Researcher: The target is a bacterial DUF3303 domain-containing protein: MLYMIIERFHPHQLRTLYQRFDEKGRMLPEGVRYINSWIDENVTVCYQVMESESIEQLQEWVGRWNDLADFEIIPLITSAQAKEKVLGGK

The starting binder is a nanobody: QVQLVESGGGLVRTGGSLRLSCAASGSFSSISVAKWYRQAPGLQREWIATIASNGAVTYASSVEGRFTGSRENEETVYLYLNNLEPEDTAVYYCEVSIHPFMPDYWGQGTQVTVSS

This is the structural model for those sequences.
Amino acid sequence: MLYMIIERFHPHQLRTLYQRFDEKGRMLPEGVRYINSWIDENVTVCYQVMESESIEQLQEWVGRWNDLADFEIIPLITSAQAKEKVLGGK
Amino acid sequence: QVQLVESGGGLVRTGGSLRLSCAASGSFSSISVAKWYRQAPGLQREWIATIASNGAVTYASSVEGRFTGSRENEETVYLYLNNLEPEDTAVYYCEVSIHPFMPDYWGQGTQVTVSS
């Protein structure tokens, strides 16, 4: 299942983020996969797409990083799924 | 466009040694963090070691003292497997992380077989 992760960096924590990454990598738990991410021009927010078996595994991963940023987890569906949800098979 | 080449697996006797190699190539192929995993038939993939950007290595307790990870350079890491046991038989593969905002990359794996 796909999720959007919005990561709002705490002030002055990007250097620490890079240092932790250089030491430990991404630290993904089993069942969580990184797809891609984009950063705003001012380098304050990361918009990241991840695939996970459950939201609980994503929350575990967030716990390894949430000292550096505030996180919002948004479950995603496809455009076709959104159409079916809105129209109910009509 | 990062490509990984793993090598160094093979058949060895109990008590034998091997050196596994993981080499990255392509654009932006400087390894930040490398991790070694193994997977025996019918079992879950097991983390073995993490090689940090500065060359520091951490190990799973199951292999500590027998396996040694090292960084040759920005593009190549090794895993030295010593005092091998039949339980070490598995496909070994590395995962490399280049940048926080890029995907991680995996090799195809290299078979290690330890005979009694």

Where do they meet?

Modeller: The site spans a target helix carrying L17, Y18, F21, D22 and E23, a loop with G25 and R26, and strands bearing F9, Y34, I39 and C46. The nanobody's CDR1 and CDR2 sit around target D22, while CDR3 reaches from the helix to the strands. Numbering is sequential along each chain, not by an antibody scheme. All structures and binding outcomes here are computer predictions, not measurements.

Researcher: What does the replacement D104G in CDR3 do?

Modeller: Predicted affinity is much lower. D104 forms a salt bridge with target R26, and with glycine there is no reliable model of the complex. Losing the charge pair is a plausible cause, as is added loop flexibility.

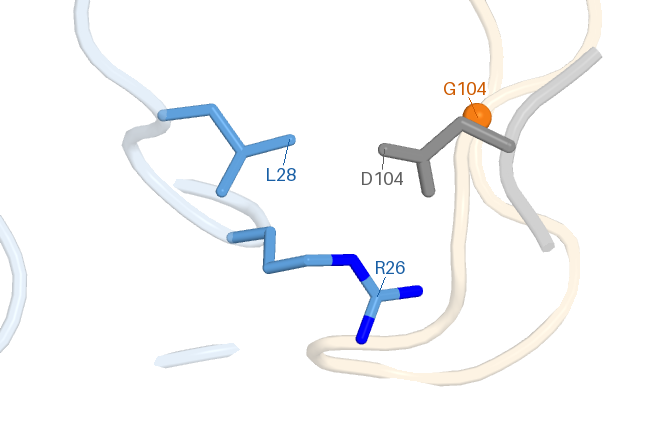
D104G overlaid on the earlier pose near target R26 and L28, with the old side chain gray, the new residue orange and target residues blue. Here and below, any dashes link polar atoms that lie close in one sampled model; some don't hold up in repeat predictions, and the text doesn't count them.

Researcher: And its neighbour, with P103I?

Modeller: That is predicted to destabilize the complex greatly. P103 rests against target Y34, whereas the isoleucine design cannot be placed with confidence. Both residues are nonpolar, so proline's ring shape and restraint on the backbone probably matter.

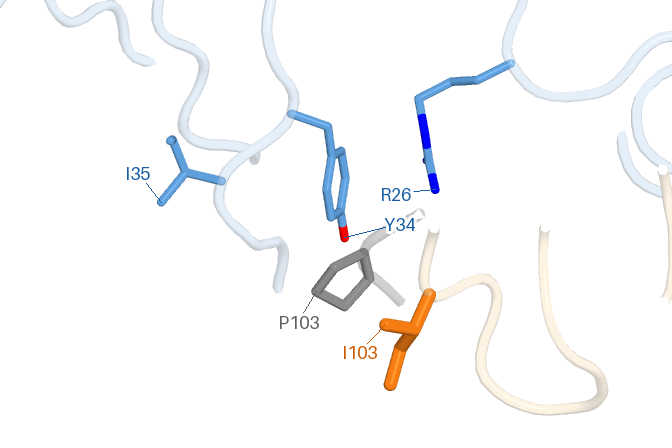
P103I overlaid on the earlier pose near target R26, Y34 and I35.

Researcher: How does S53K in CDR2 fare?

Modeller: The calculation strongly favors it, and it becomes the running best. Serine and lysine both touch target D22 and make a backbone-to-backbone hydrogen bond with it, so those contacts don't explain the gain. A positive charge may simply suit the acidic patch of target D22 and E23.

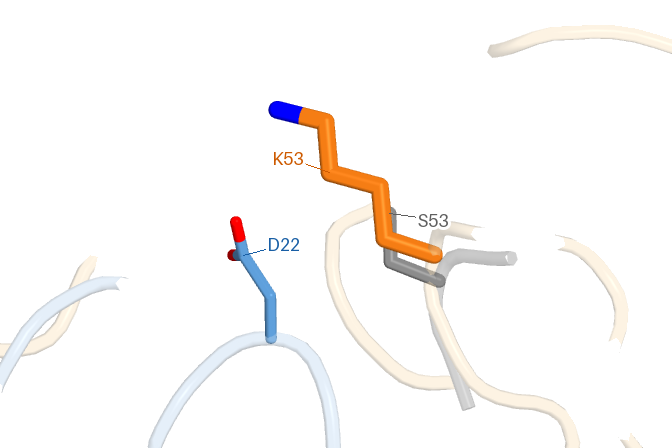
S53K beside target D22.

Researcher: With K53 in place, what about H99V in CDR3?

Modeller: Predicted affinity is far lower. H99 lies against target Y18 and hydrogen-bonds to it, while valine only grazes target F21 and R26. Binder F101 picks up contact with Y18, but binder V33 loses target K24. A branched, nonpolar side chain seems a poor match here.

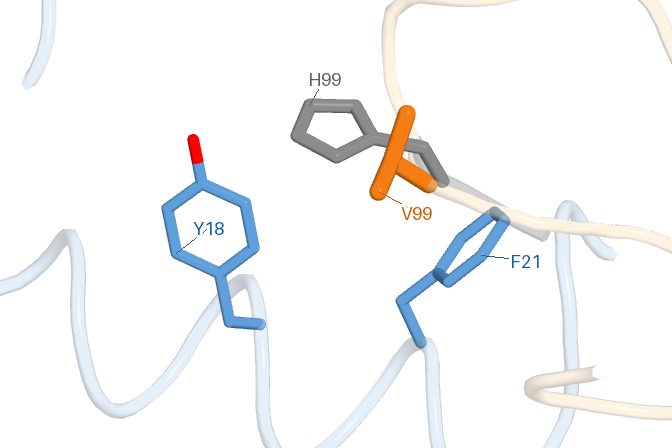
H99V with target Y18 and F21.

Researcher: What happens with S97T, earlier in that loop?

Modeller: It is computed to be very unfavorable. Threonine touches target F21 just as serine does, though binder V33 again loses target K24. The contacts say little about so large a drop. Threonine branches at the beta carbon, right beside the backbone, which may crowd this position.

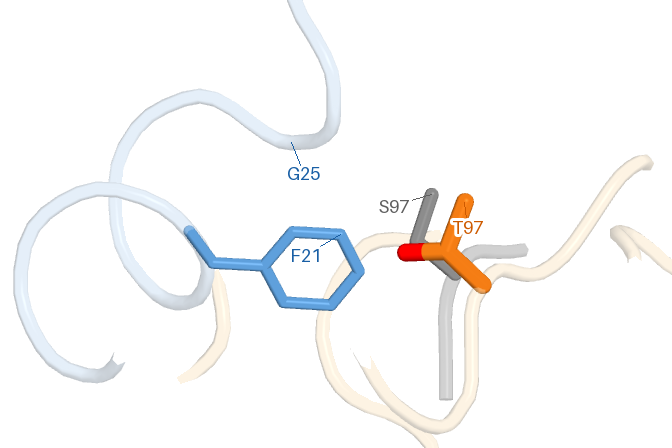
S97T with target F21 and G25.

Researcher: And T50N in CDR2?

Modeller: Predicted affinity is essentially unchanged, so T50 stays. Threonine only brushes target E23, and asparagine brushes E23 and K24. Exchanging small polar residues at the rim apparently matters little.

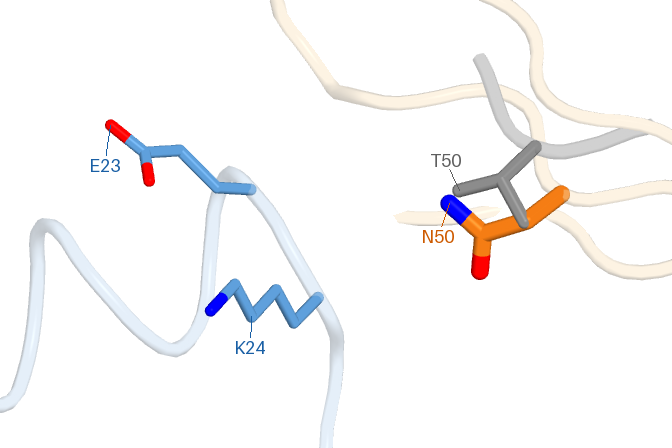
T50N with target E23 and K24.

Researcher: What does P100G do in CDR3?

Modeller: The calculation heavily disfavors it. P100 nestles against target L17, Y18 and F21, and its backbone hydrogen-bonds to target R26. The glycine design has no trustworthy pose. It presumably gives up both a nonpolar ring that fits the helix and the stiffness that shapes the loop.

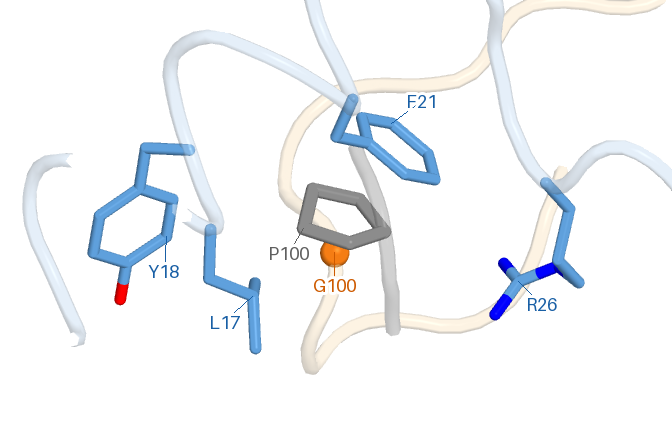
P100G with target L17, Y18, F21 and R26.

Researcher: How about F101Y, next along?

Modeller: Predicted affinity is lower. F101 sits against target F9, I39 and C46, with a backbone hydrogen bond to target Y34. Tyrosine keeps these, touches target L17 and S37, and adds hydrogen bonds to target E7 and, through its backbone, S37. Meanwhile binder H99 loses its bond to target Y18. The new contacts may not repay the cost of putting a hydroxyl in a largely nonpolar pocket.

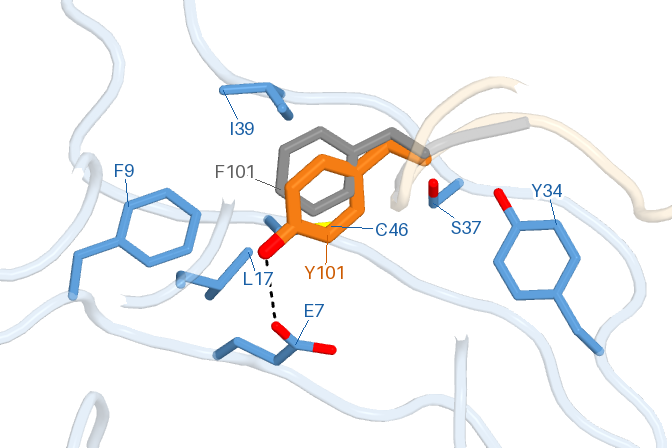
F101Y with target E7, F9, L17, Y34, S37, I39 and C46.

Researcher: Back at position 97, what about S97L?

Modeller: This is predicted to stabilize the complex, and the design becomes the running best. Leucine keeps serine's contact with target F21 and also reaches target G25. Further along, the backbones of binder F101 and M102 gain hydrogen bonds to target S37 and Y34 respectively, and binder P103 meets target N36. Binder V33 loses target K24, and binder H99 its bond to target Y18. Leucine probably fills space by the helix and helps seat CDR3 along the strand.

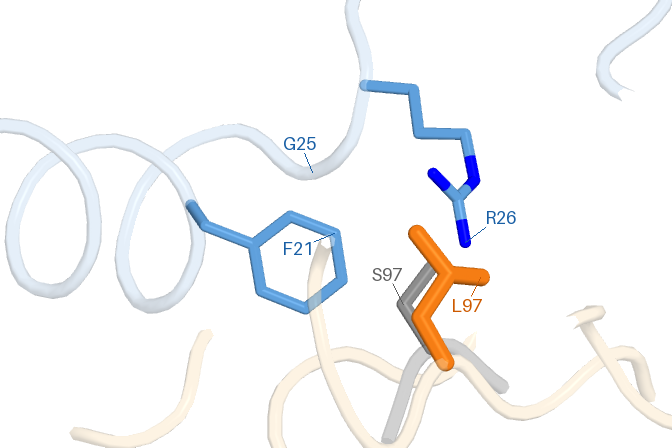
S97L with target F21, G25 and R26.

Researcher: Carrying K53 and L97, how does A52H in CDR2 do?

Modeller: It is computed to be highly unfavorable. Alanine rests against target E23, while histidine hydrogen-bonds to that residue's backbone. Target D22 then loses both its contact with binder V33 and its backbone bond with binder K53. The bulky ring likely pushes CDR2 out of position.

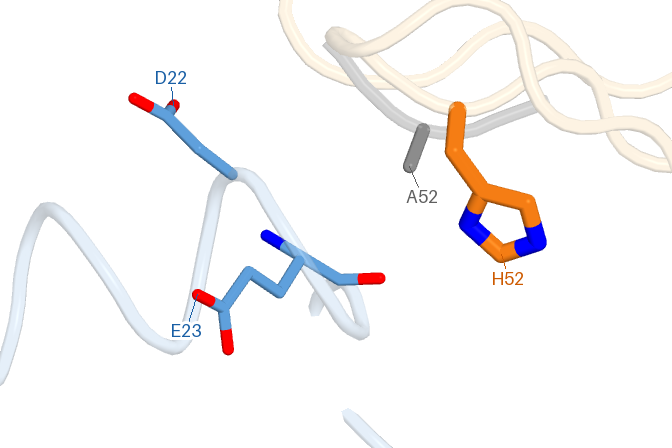
A52H with target D22 and E23.

Researcher: And S32H in CDR1?

Modeller: The calculation disfavors it. S32 touches target F21 and hydrogen-bonds to target D22. Histidine does both and also presses against D22, but a salt bridge that binder K53 makes with D22 in the running best disappears. The larger residue may compete with lysine for the same acid.

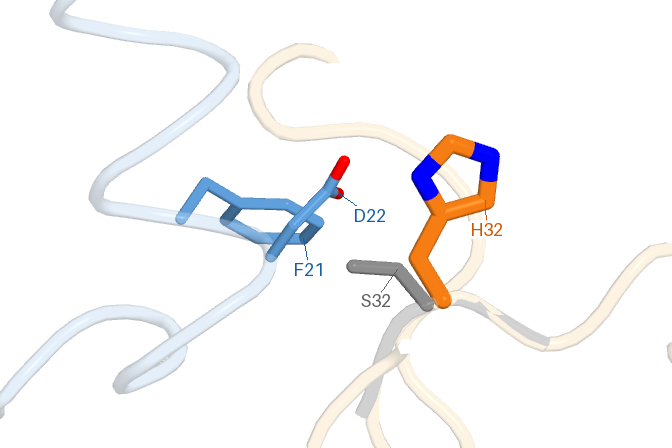
S32H with target F21 and D22.

Researcher: What about the isomer swap L97I?

Modeller: Predicted affinity is much lower. Leucine lies against target F21 and G25, but the isoleucine design yields no dependable placement. Isoleucine and threonine both branch at the beta carbon, unlike serine and leucine, which suggests that early branching is the problem here.

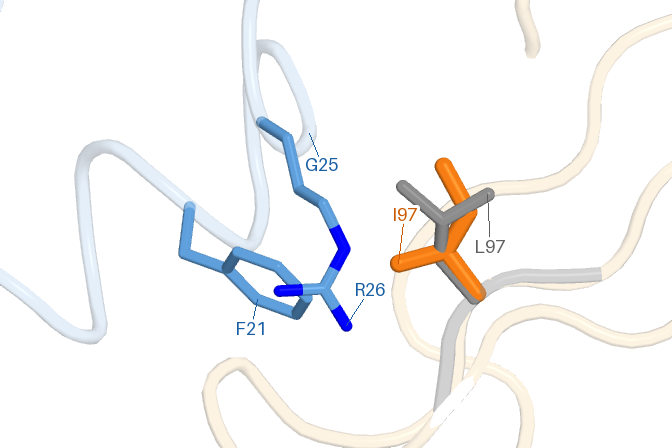
L97I with target F21, G25 and R26.

Researcher: What comes of H99D?

Modeller: Predicted affinity is higher, and D99 joins K53 and L97 in the running best. Histidine leans on target Y18, whereas aspartate only skims target Y18, F21 and R26, and binder F101 now contacts Y18. That contact also appears with V99, so it cannot be the whole explanation. A compact acid may suit the neighbourhood of positively charged R26, although no salt bridge is modelled between them.

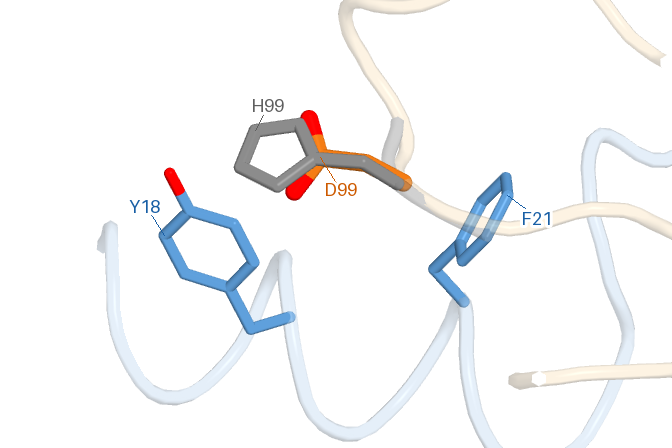
H99D with target Y18 and F21.

Researcher: How does F101K compare with that?

Modeller: It is predicted to destabilize the complex severely. Phenylalanine now touches target F9, L17, Y18, I39 and C46. Lysine keeps I39, C46 and the backbone bonds to target Y34 and S37, adding a salt bridge with target E7 and a hydrogen bond to target Q48. However, it loses F9, L17 and Y18, and binder P103 loses Y34. As with tyrosine, reaching polar partners seems not to pay in this pocket.

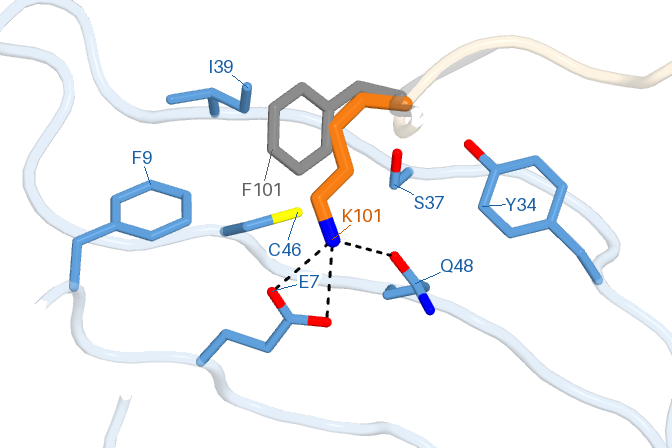
F101K with target E7, F9, Y34, S37, I39, C46 and Q48.

Researcher: And D99Y?

Modeller: That is strongly disfavored by the calculation. In place of aspartate's glancing contacts, tyrosine makes a backbone hydrogen bond to target R26, while binder F101 loses target Y18. Removing the charge and adding a large ring may both hurt.

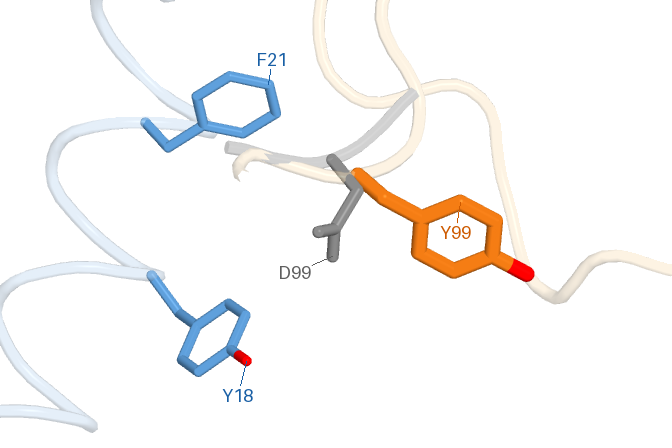
D99Y with target Y18 and F21.

Researcher: What does M102D do in CDR3?

Modeller: It is computed to be about neutral, and M102 is retained. Both residues hydrogen-bond through their backbone to target R26 and Y34, and binder D99 gains a backbone bond to R26 in this design. The main chain appears to do the work at 102, which would explain tolerance of such different side chains.

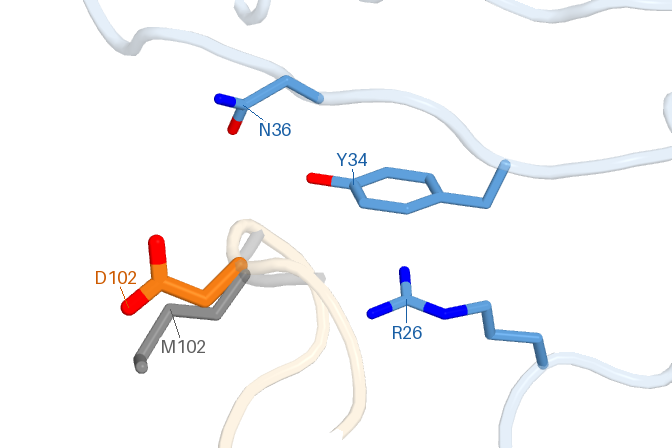
M102D with target R26, Y34 and N36.

Researcher: How about A52V?

Modeller: Predicted affinity hardly moves, so A52 stays. Valine touches target E23 as alanine does, although target D22 loses its contact with binder V33 and its salt bridge with binder K53. Unlike histidine, valine spares the backbone bond between K53 and D22, which may be why it is tolerated.

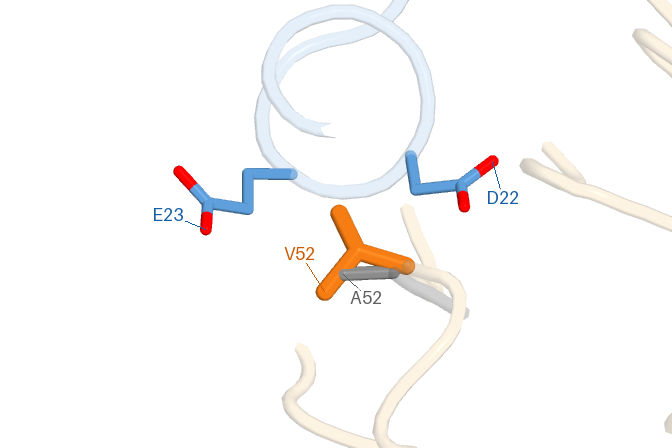
A52V with target D22 and E23.

Researcher: What happens with F101L?

Modeller: The replacement is computed to be very unfavorable. Of phenylalanine's contacts, leucine keeps only target I39 and the backbone bond to target Y34. Binder M102 also loses its bond to Y34. Being nonpolar is apparently not enough, since the pocket seems to need the ring's reach and flat shape.

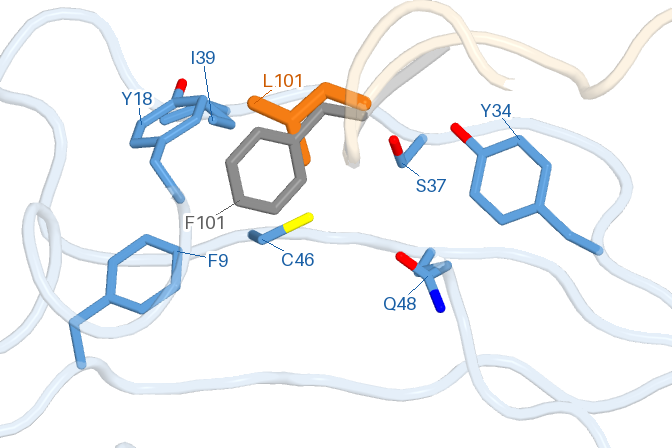
F101L with target F9, Y18, Y34, S37, I39, C46 and Q48.

Researcher: And D99W?

Modeller: Predicted affinity is far lower. Tryptophan lies against target Y18, which aspartate only skims, and makes a backbone hydrogen bond to target R26, but binder P103 loses target Y34. As with tyrosine, a large uncharged ring here seems to disturb the loop's other contacts.

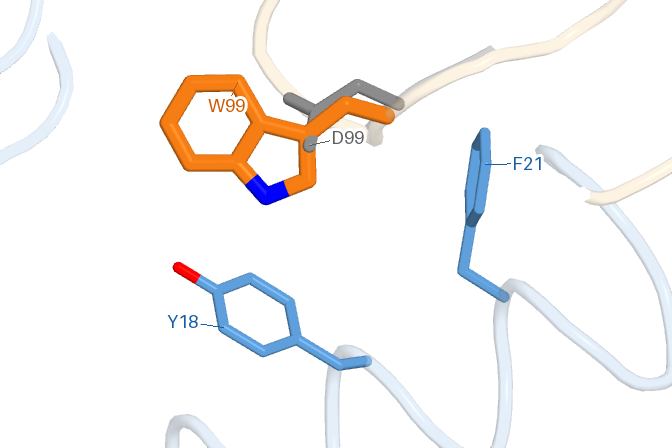
D99W with target Y18 and F21.

Researcher: Which design is best overall?

Modeller: The one carrying S53K, S97L and H99D, which has a confidently modelled interface and much higher predicted affinity than the start: QVQLVESGGGLVRTGGSLRLSCAASGSFSSISVAKWYRQAPGLQREWIATIAKNGAVTYASSVEGRFTGSRENEETVYLYLNNLEPEDTAVYYCEVLIDPFMPDYWGQGTQVTVSS

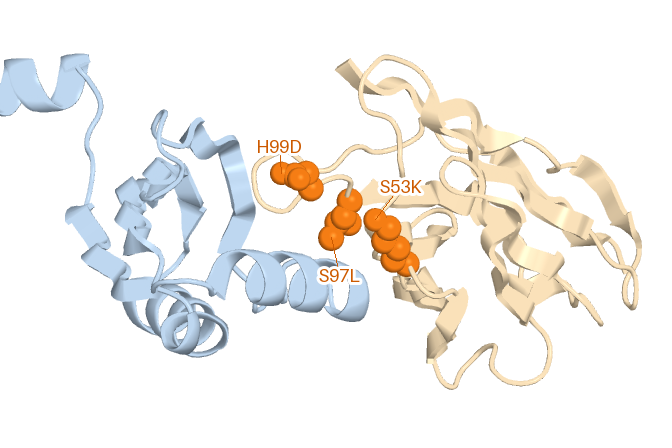
The final complex, with the target pale blue, the binder pale orange and the side chains that differ from the start as orange spheres.

Researcher: So what does this target want from a binder?

Modeller: The predictions favor a well-shaped CDR3 at the centre of the interface. Phenylalanine at 101 fills the pocket of target F9, L17, Y18, I39 and C46 better than tyrosine, lysine or leucine. Proline at 100 fits the helix, and proline at 103 rests on target Y34 and N36. Leucine at 97 covers target F21 and G25. Near target R26, the calculation prefers aspartate at 104 for a salt bridge and at 99 perhaps for its charge and small size.

Around target D22, it favors lysine at 53, with serine at 32 and a small nonpolar residue at 52. Positions 50 and 102 tolerate the replacements tried, though neither improves.

The predictions argue against beta branching at 97, valine or large aromatics at 99, histidine at 32 or 52, and glycine at 100 or 104. An added hydrogen bond or salt bridge is no guarantee of higher predicted affinity, especially when existing contacts give way.